# Tuning a nanobody against PilT

The nanobody studied here covers a mostly helical face of a cyanobacterial protein annotated as twitching motility protein PilT. The surface combines a hydrophobic patch, exposed backbone groups and a few charged side chains. All structures and binding outcomes described here are computed, not measured.

Target sequence: MYILNTDILLDVLKGNKQAIAWFSTLTEVPMITYTVFQELMEIVRNQEQVHQMFQFIAPLPIIWPTREESAKASAYYPQCLSYGLGSIDAEIAVCAIERSATLCTLNVKKYQVIPNLKVIKPYGRSVKEKTA

Starting nanobody: QVQLAESGGGLVQPGGSLRLSCSASGGSIKNVYMGWYRQAPGKQRELVASILVRFSTLTNYADSVKGRFTISRDNVEKRVYLEMNNLKPEDTAVYYCNAIHQGVEYWGQGTQVTVSS

The two are predicted to dock like this:
Amino acid sequence: MYILNTDILLDVLKGNKQAIAWFSTLTEVPMITYTVFQELMEIVRNQEQVHQMFQFIAPLPIIWPTREESAKASAYYPQCLSYGLGSIDAEIAVCAIERSATLCTLNVKKYQVIPNLKVIKPYGRSVKEKTA
Amino acid sequence: QVQLAESGGGLVQPGGSLRLSCSASGGSIKNVYMGWYRQAPGKQRELVASILVRFSTLTNYADSVKGRFTISRDNVEKRVYLEMNNLKPEDTAVYYCNAIHQGVEYWGQGTQVTVSS
Repeated sequence: MYILNTDILLDVLKGNKQAIAWFSTLTEVPMITYTVFQELMEIVRNQEQVHQMFQFIAPLPIIWPTREESAKASAYYPQCLSYGLGSIDAEIAVCAIERSATLCTLNVKKYQVIPNLKVIKPYGRSVKEKTA
Repeated sequence: QVQLAESGGGLVQPGGSLRLSCSASGGSIKNVYMGWYRQAPGKQRELVASILVRFSTLTNYADSVKGRFTISRDNVEKRVYLEMNNLKPEDTAVYYCNAIHQGVEYWGQGTQVTVSS
């Protein structure tokens, strides 16, 4: 079971060939968290982008963090902050851990400090691109 | 192993329409990504339109063709179409079919589209 971070979804939406090649190999529908959905909503700038984004993500299951998960993410946040992780990152990580899911992101190193989190970098970008 | 065959190219007057078709053969495959690229003389190959059908449908278009071209895929997932309306001389190019299957990219041999007044 995969949970996709915002960076993966943006690459697919923008037509990045490496992201699409990887996405084409999936046999199970991937999930996103509500937090990732909110980030995507902040990125769209016109009706065409809104329509395209909603069409793409509508069939994807959206994880709503439980009260317990949100509390656990809040308790993790001080540790996450010292490693450059925000509260959003902590919540996504807790949602993945609690479901035994694998988090997919281009920035695997960012999450390596979180114990029991399965995280993968499913593809690479060109040498001219730098990851955030 | 996957082979792509384009058809539907030709000569058309400005404002005219063409429908390109691309069929995939070889192996027991269902392509989940198919697209059209074009290359005019002296220019780089550029994306025209693409369609991804995996859990959801996602289409992408070059800005220069939005509202004029439509990409679609048949229900058996072996063929992709490009409906080209209101064609302009700048649409003149060789059009290539593209597919991605199990992470591997495939290309057709191309079909010529010429729009001349």

Residues are numbered sequentially along each chain, not by an antibody scheme. The binder's CDR2 lies across target Phe23, the loop from Leu26 to Pro30, and the stretch from Gln52 to Pro59. CDR1 and CDR3 meet the target helix carrying Lys17, Ile20, Ala21 and Ser24. Mutations always refer to the binder, and each variant is compared with the parent sequence, the best design up to that point.

## 1. N98Y/E105D

In CDR3, Asn98 hydrogen-bonds to target Lys17, and Glu105 forms a salt bridge with it. Next to the parent sequence, this variant is predicted to bind worse. Tyr98 merely packs against the lysine, the shorter Asp105 hardly reaches it, and binder Tyr37 loses its packing there. The lysine's charged tip probably misses its polar partners.

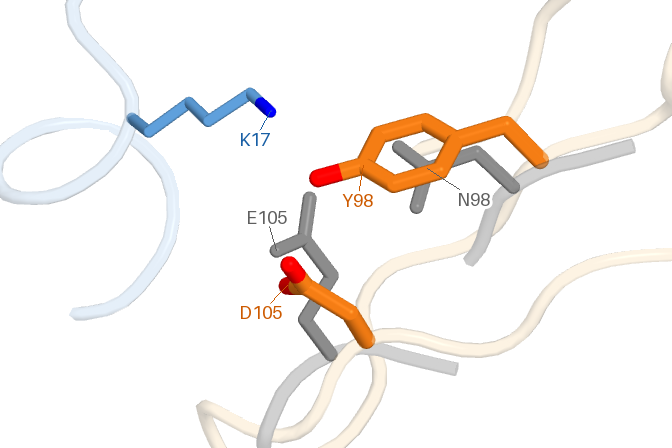
N98Y/E105D beside target Lys17, with old side chains in gray, new ones in orange and target residues in blue. The close-ups each come from a single predicted structure, whose polar contacts are dashed; a bond that most other predictions lack is treated as absent in the text.

## 2. Y33R/T59I

Tyr33 in CDR1 packs against target Lys17 and Ile20, while the backbone of Thr59 in CDR2 hydrogen-bonds to target Gln52. We'd expect binding far weaker than the parent's. No reliable pose emerges, so contacts cannot explain the result. Arginine could be repelled by Lys17, but either mutation may be responsible.

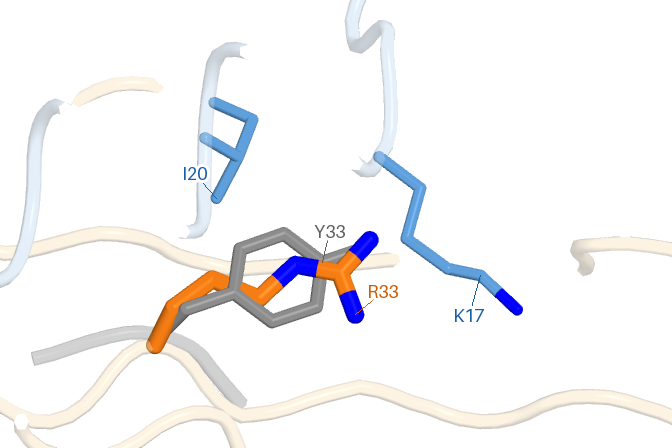
Y33R with target Lys17 and Ile20.

## 3. F55Y/N98Q

Phe55 in CDR2 rests on target Phe23 and the loop from Leu26 to Pro30; Asn98 hydrogen-bonds to target Lys17. After these mutations, predicted binding drops sharply. The model cannot place the binder with confidence. An added hydroxyl in a greasy patch or an overlong amide could each be costly, and this pair does not separate them.

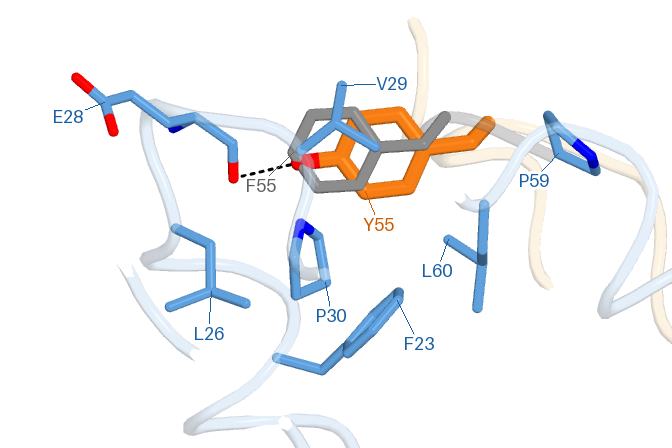
F55Y with target Phe23, Leu26, Val29, Pro30 and neighbors.

## 4. R54K/F55W

Arg54 in CDR2 packs on target Phe23 and hydrogen-bonds to the Leu26 backbone, next to where binder Phe55 meets the target loop. Compared with the parent sequence, this variant is predicted to bind better, and it becomes the new parent.

Lys54 keeps arginine's contacts and adds packing and a backbone hydrogen bond at target Ser24. Trp55 gives up target Thr27 but reaches Pro59. Lysine's amine seems suited to the exposed carbonyls, and the larger ring to the broad hydrophobic patch, though neither mutation can take sole credit.

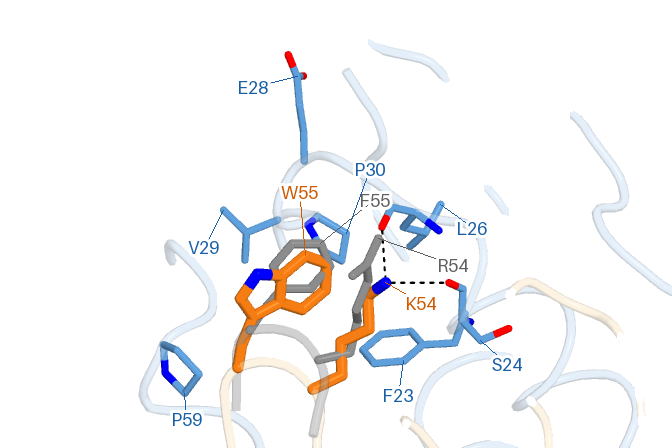
R54K/F55W with target Phe23, Ser24, Leu26, Pro30, Pro59 and neighbors.

## 5. V32I/Y33W

In CDR1, Val32 packs on target Ser24, and Tyr33 on target Lys17 and Ile20. For this variant, we'd expect weaker binding than the parent's. Trp33 touches the same residues as tyrosine, while Ile32 has no stable target contact. The extra bulk apparently buys nothing and may disturb how the loop sits.

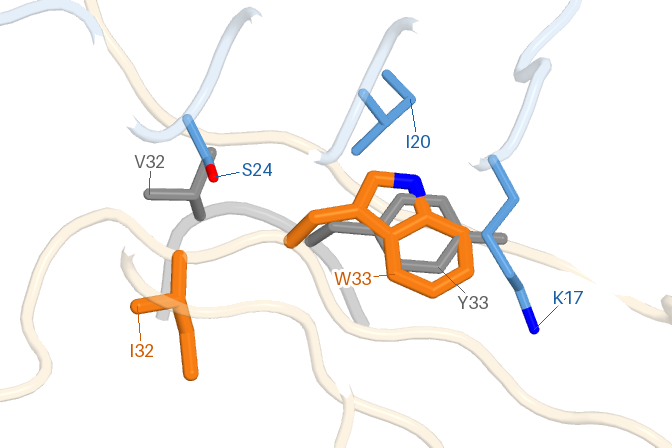
V32I/Y33W with target Lys17, Ile20 and Ser24.

## 6. W55R/L58M

Trp55 covers the patch around target Phe23 and Pro30. Leu58, also in CDR2, packs on target Val12, Leu13, Gln52 and Phe56. Predicted binding after this pair is greatly reduced, with no dependable pose. Replacing a broad ring with a charge on hydrophobic ground is a plausible cause, although methionine may contribute.

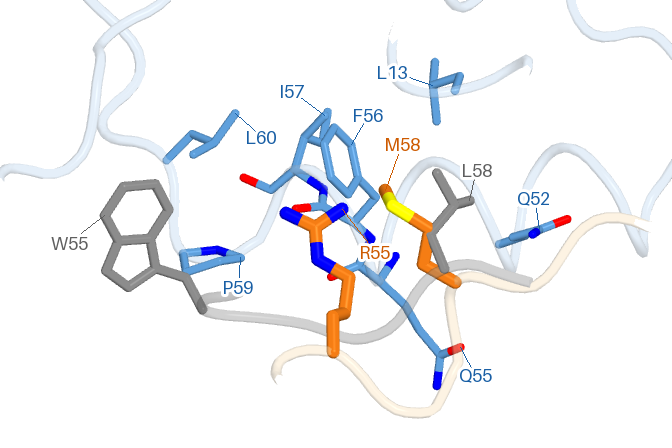
W55R/L58M laid onto the parent's pose, with target Leu13, Gln52, Phe56, Pro59 and neighbors.

## 7. S56G

Ser56 in CDR2 hydrogen-bonds to the backbone of target Gln55 and Phe56 and packs on target Pro59. Next to the parent sequence, the variant is predicted to bind better, so S56G is carried forward.

Gly56 itself only grazes the target. However, binder Thr57 gains a backbone-to-backbone hydrogen bond with target Gln55, and binder Leu52 trades target Ile20 for Phe56. Removing the side chain probably lets the loop settle closer, so a mutation can help through its neighbors.

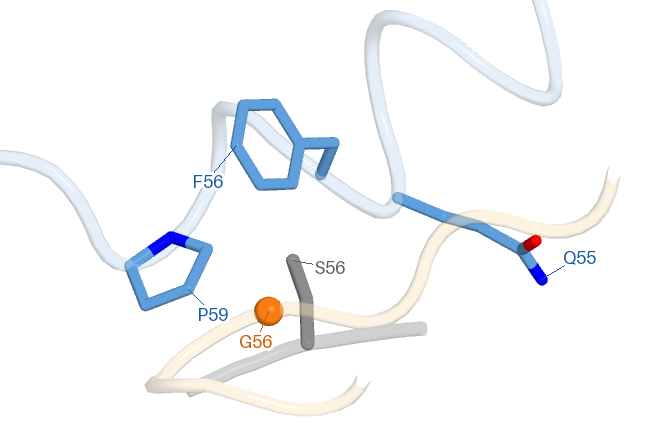
S56G with target Gln55, Phe56 and Pro59.

## 8. Y33W/L52W

Tyr33 lies against target Lys17 and Ile20, and Leu52 in CDR2 against target Phe56. We'd expect much weaker binding than the parent's. Trp33 keeps tyrosine's partners, while Trp52 moves onto target Ile20, Phe23 and Ser24. Binder Val32 and Lys54 lose packing in that same area, suggesting that the new bulk crowds them out.

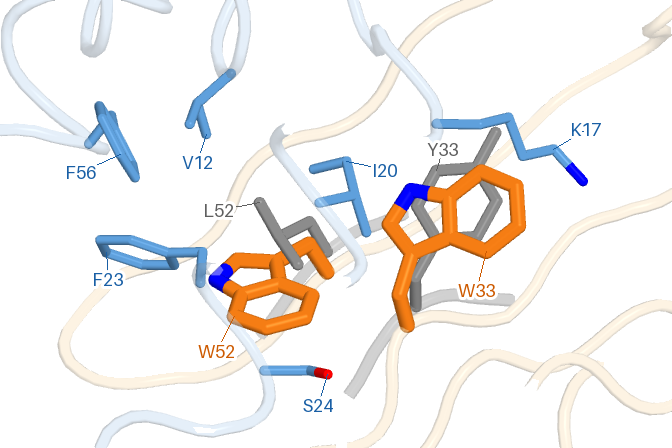
Y33W/L52W with target Lys17, Ile20, Phe23, Ser24, Phe56 and Val12.

## 9. K54L/G103R

Lys54 packs on target Phe23, Ser24 and Leu26 and hydrogen-bonds to the backbone of the last two. Gly103 in CDR3 bonds through its backbone to target Ser24. After these mutations, predicted binding falls steeply.

Arg103 keeps its bond and adds target Ala21, Trp22, Thr25 and Pro122. Leu54, however, retains only Phe23, and binder Thr57 loses its bond to target Gln55. Leucine's side chain cannot donate hydrogen bonds, and the new contacts apparently do not compensate.

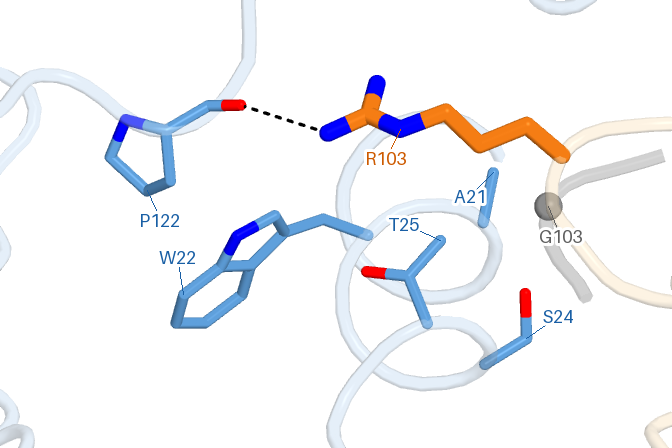
G103R with target Ala21, Trp22, Ser24, Thr25 and Pro122.

## 10. N98E/I100L

Asn98 hydrogen-bonds to target Lys17, and Ile100 in CDR3 packs on target Lys17, Ile20 and Ala21. Relative to the parent sequence, this variant is predicted to bind worse. Glu98 does form a salt bridge with the lysine, but Leu100 keeps only Ala21. Binder Tyr37 also loses its packing on Lys17, and binder Gly103 its bond to target Ser24. The poorer fit seems to outweigh the added charge pair.

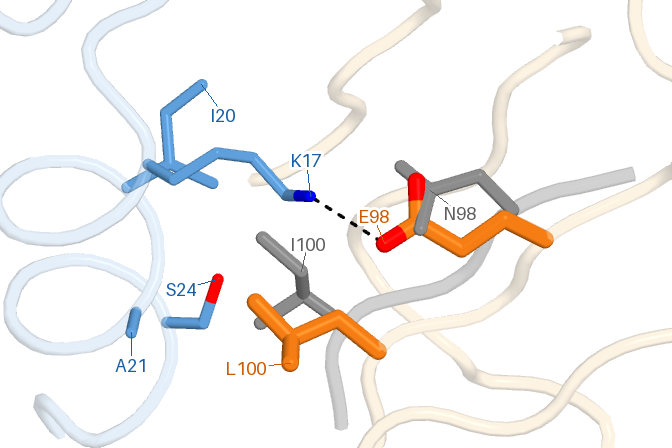
N98E/I100L with target Lys17, Ile20, Ala21 and Ser24.

## 11. V32L/G103F

Both original residues meet target Ser24, Val32 by packing and Gly103 through a backbone hydrogen bond. We'd expect this variant to bind more weakly than the parent. Leu32 makes no lasting contact, and Phe103 reaches target Ala21, Trp22, Thr25, Arg125 and Lys128. The pose shifts, separating binder Tyr33 from target Lys17 and binder Thr57 from target Gln55. Gains at the edge may come at the center's expense.

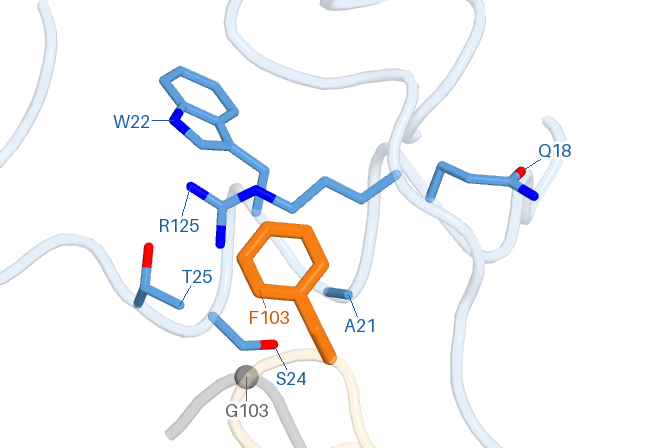
G103F with target Ala21, Trp22, Ser24, Thr25, Arg125 and Gln18.

## 12. Y33D/T57I

Tyr33 packs on target Lys17 and Ile20, while Thr57 in CDR2 pairs its backbone with that of target Gln55 and Phe56. Modelled binding after this pair is far weaker, and no trustworthy pose is found. Aspartate might attract the lysine, but it cannot supply a ring's packing surface. The effect of Ile57 remains unresolved.

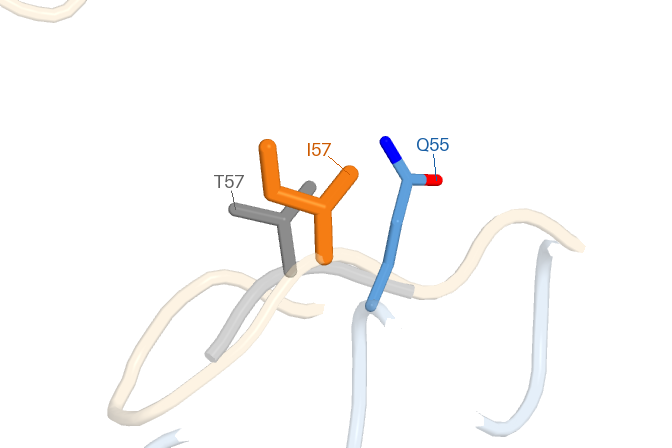
T57I with target Gln55.

## 13. L52N/K54W

Leu52 packs on target Phe56, and Lys54 grips the backbone of target Ser24 and Leu26. Next to the parent sequence, the variant is predicted to bind much worse. Asn52 only brushes target Val12. Trp54 packs on target Ile20, Phe23 and Ser24 but makes neither hydrogen bond, and CDR1 loses contacts too. Swapping the polar and hydrophobic roles of these positions probably suits neither.

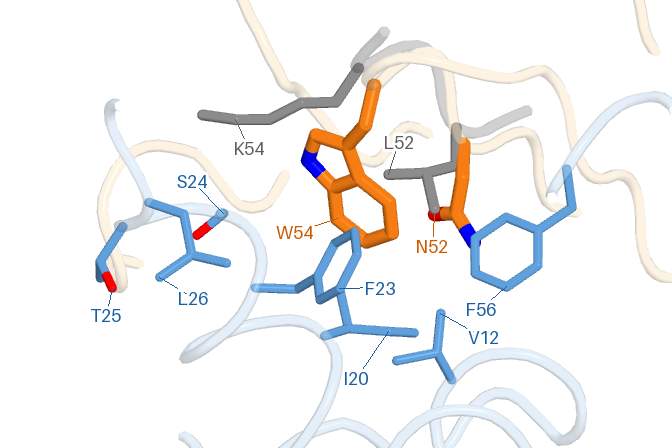
L52N/K54W with target Val12, Ile20, Phe23, Ser24, Leu26, Phe56 and Thr25.

## 14. K54T/I100V

Lys54 reaches target Phe23, Ser24 and Leu26, and Ile100 spans target Lys17, Ile20 and Ala21. For this variant, we'd expect far weaker binding than the parent's. Thr54 touches only Phe23 and Val100 only Ala21, while binder Trp55 loses target Pro59. Both replacements preserve some of the original chemistry but appear too short.

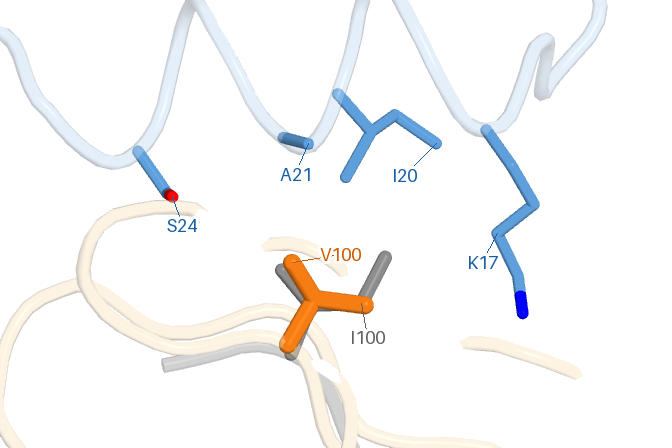
I100V with target Lys17, Ile20, Ala21 and Ser24.

## 15. L52A

Leu52 packs on target Phe56. Predicted binding after this single mutation is sharply reduced. Ala52 scarcely touches target Ile20, binder Val32 loses target Ser24, and binder Ile100 loses Ile20. Leucine probably fills a space that supports the neighboring loops, making it more important than its lone contact suggests.

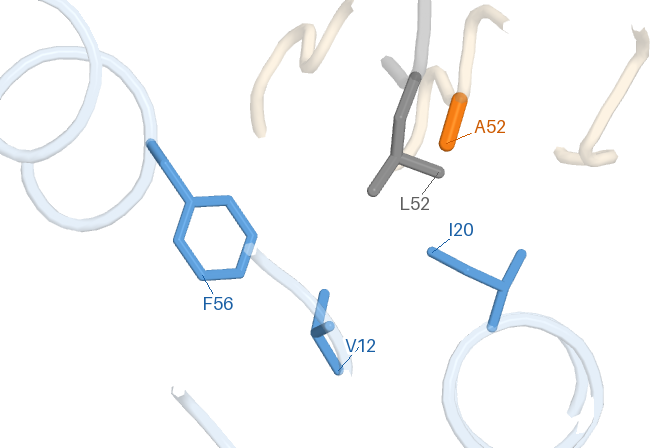
L52A with target Val12, Ile20 and Phe56.

## 16. G56A/T59N

Gly56 lightly touches target Gln55, Phe56 and Pro59. Thr59 hydrogen-bonds to target Gln52 through both backbone and side chain. Against the parent sequence, this variant is predicted to bind worse. Ala56 packs on Phe56 and Pro59, and Asn59 keeps only the backbone bond.

The contacts that arrived with S56G, binder Thr57 to target Gln55 and binder Leu52 to target Phe56, disappear. Even a methyl group may hold the loop away, although T59N could share the blame.

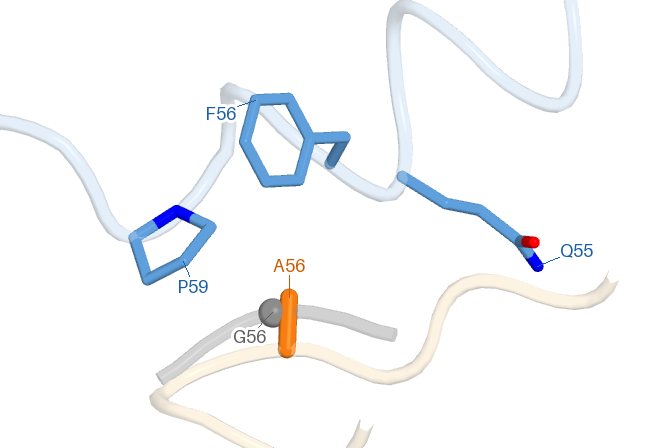
G56A with target Gln55, Phe56 and Pro59.

## 17. Q102D

Gln102 in CDR3 only skims target Ser24 and Thr25. We'd expect binding on par with the parent's, and the parent is kept. Asp102 is just as distant a neighbor, so this position probably lies too far toward the rim for the change to matter.

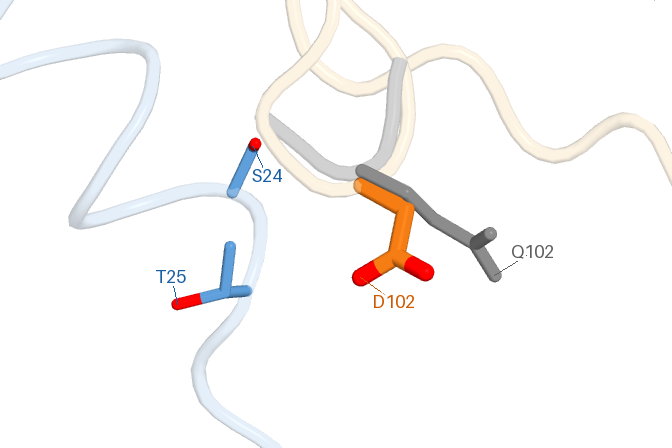
Q102D with target Ser24 and Thr25.

## 18. L52W

Leu52, which packs on target Phe56, now becomes tryptophan with no accompanying mutation. Predicted binding is reduced. Trp52 touches target Ile20, Phe23, Ser24 and Phe56, but binder Lys54 loses its packing on Phe23 and Ser24. The ring seems to compete with its neighbor for space. The predicted loss was larger in variant 8, suggesting that Y33W adds a cost of its own there.

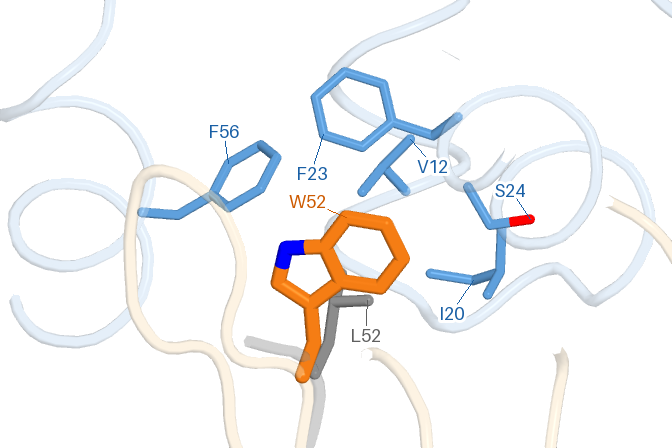
L52W with target Val12, Ile20, Phe23, Ser24 and Phe56.

## What this target wants from a binder

The best design is variant 7, carrying R54K/F55W/S56G. It has a confidently modelled interface and is predicted to bind better than the starting nanobody.

Final sequence: QVQLAESGGGLVQPGGSLRLSCSASGGSIKNVYMGWYRQAPGKQRELVASILVKWGTLTNYADSVKGRFTISRDNVEKRVYLEMNNLKPEDTAVYYCNAIHQGVEYWGQGTQVTVSS

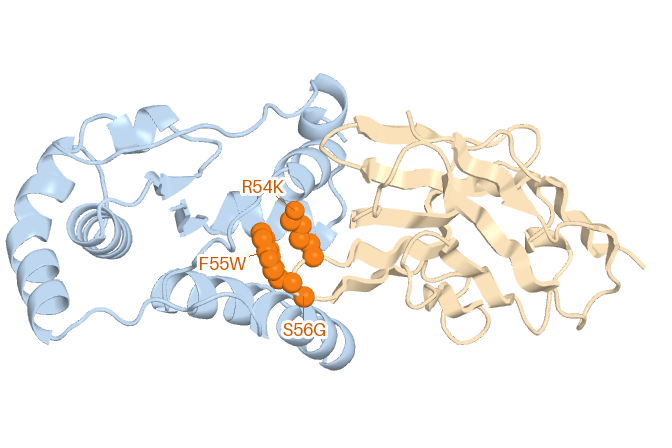
The final complex, with the target in pale blue, the binder in pale orange and the side chains changed from the start as orange spheres.

In CDR2, the predictions favor a medium-sized hydrophobic residue at 52, where leucine outperforms both alanine and tryptophan. They favor a long hydrogen-bond donor at 54 for the backbone of target Ser24 and Leu26, and a broad aromatic ring at 55 for the patch formed by target Phe23, Val29, Pro30 and Pro59. The evidence for lysine and tryptophan here comes from their joint change. Glycine at 56 appears to let binder Thr57 pair with the target backbone, while binder Leu58 and Thr59 hold the region around target Gln52.

Around target Lys17, the favored arrangement keeps the binder's polar partners Tyr37, Asn98 and Glu105, with Tyr33 and Ile100 packing on the helix. Binder Val32 and Gly103 meet target Ser24, and framework Lys66, never varied, forms a salt bridge with target Glu48. Position 102 tolerates aspartate.

The predictions discourage extra bulk at binder positions 32, 33 and 103, shorter side chains at 100 and 105, a charge at 55 and losing the hydrogen bonds at 54, although these warnings all rest on paired mutations. Above all, they disfavor adding contacts that displace those the neighboring residues already make.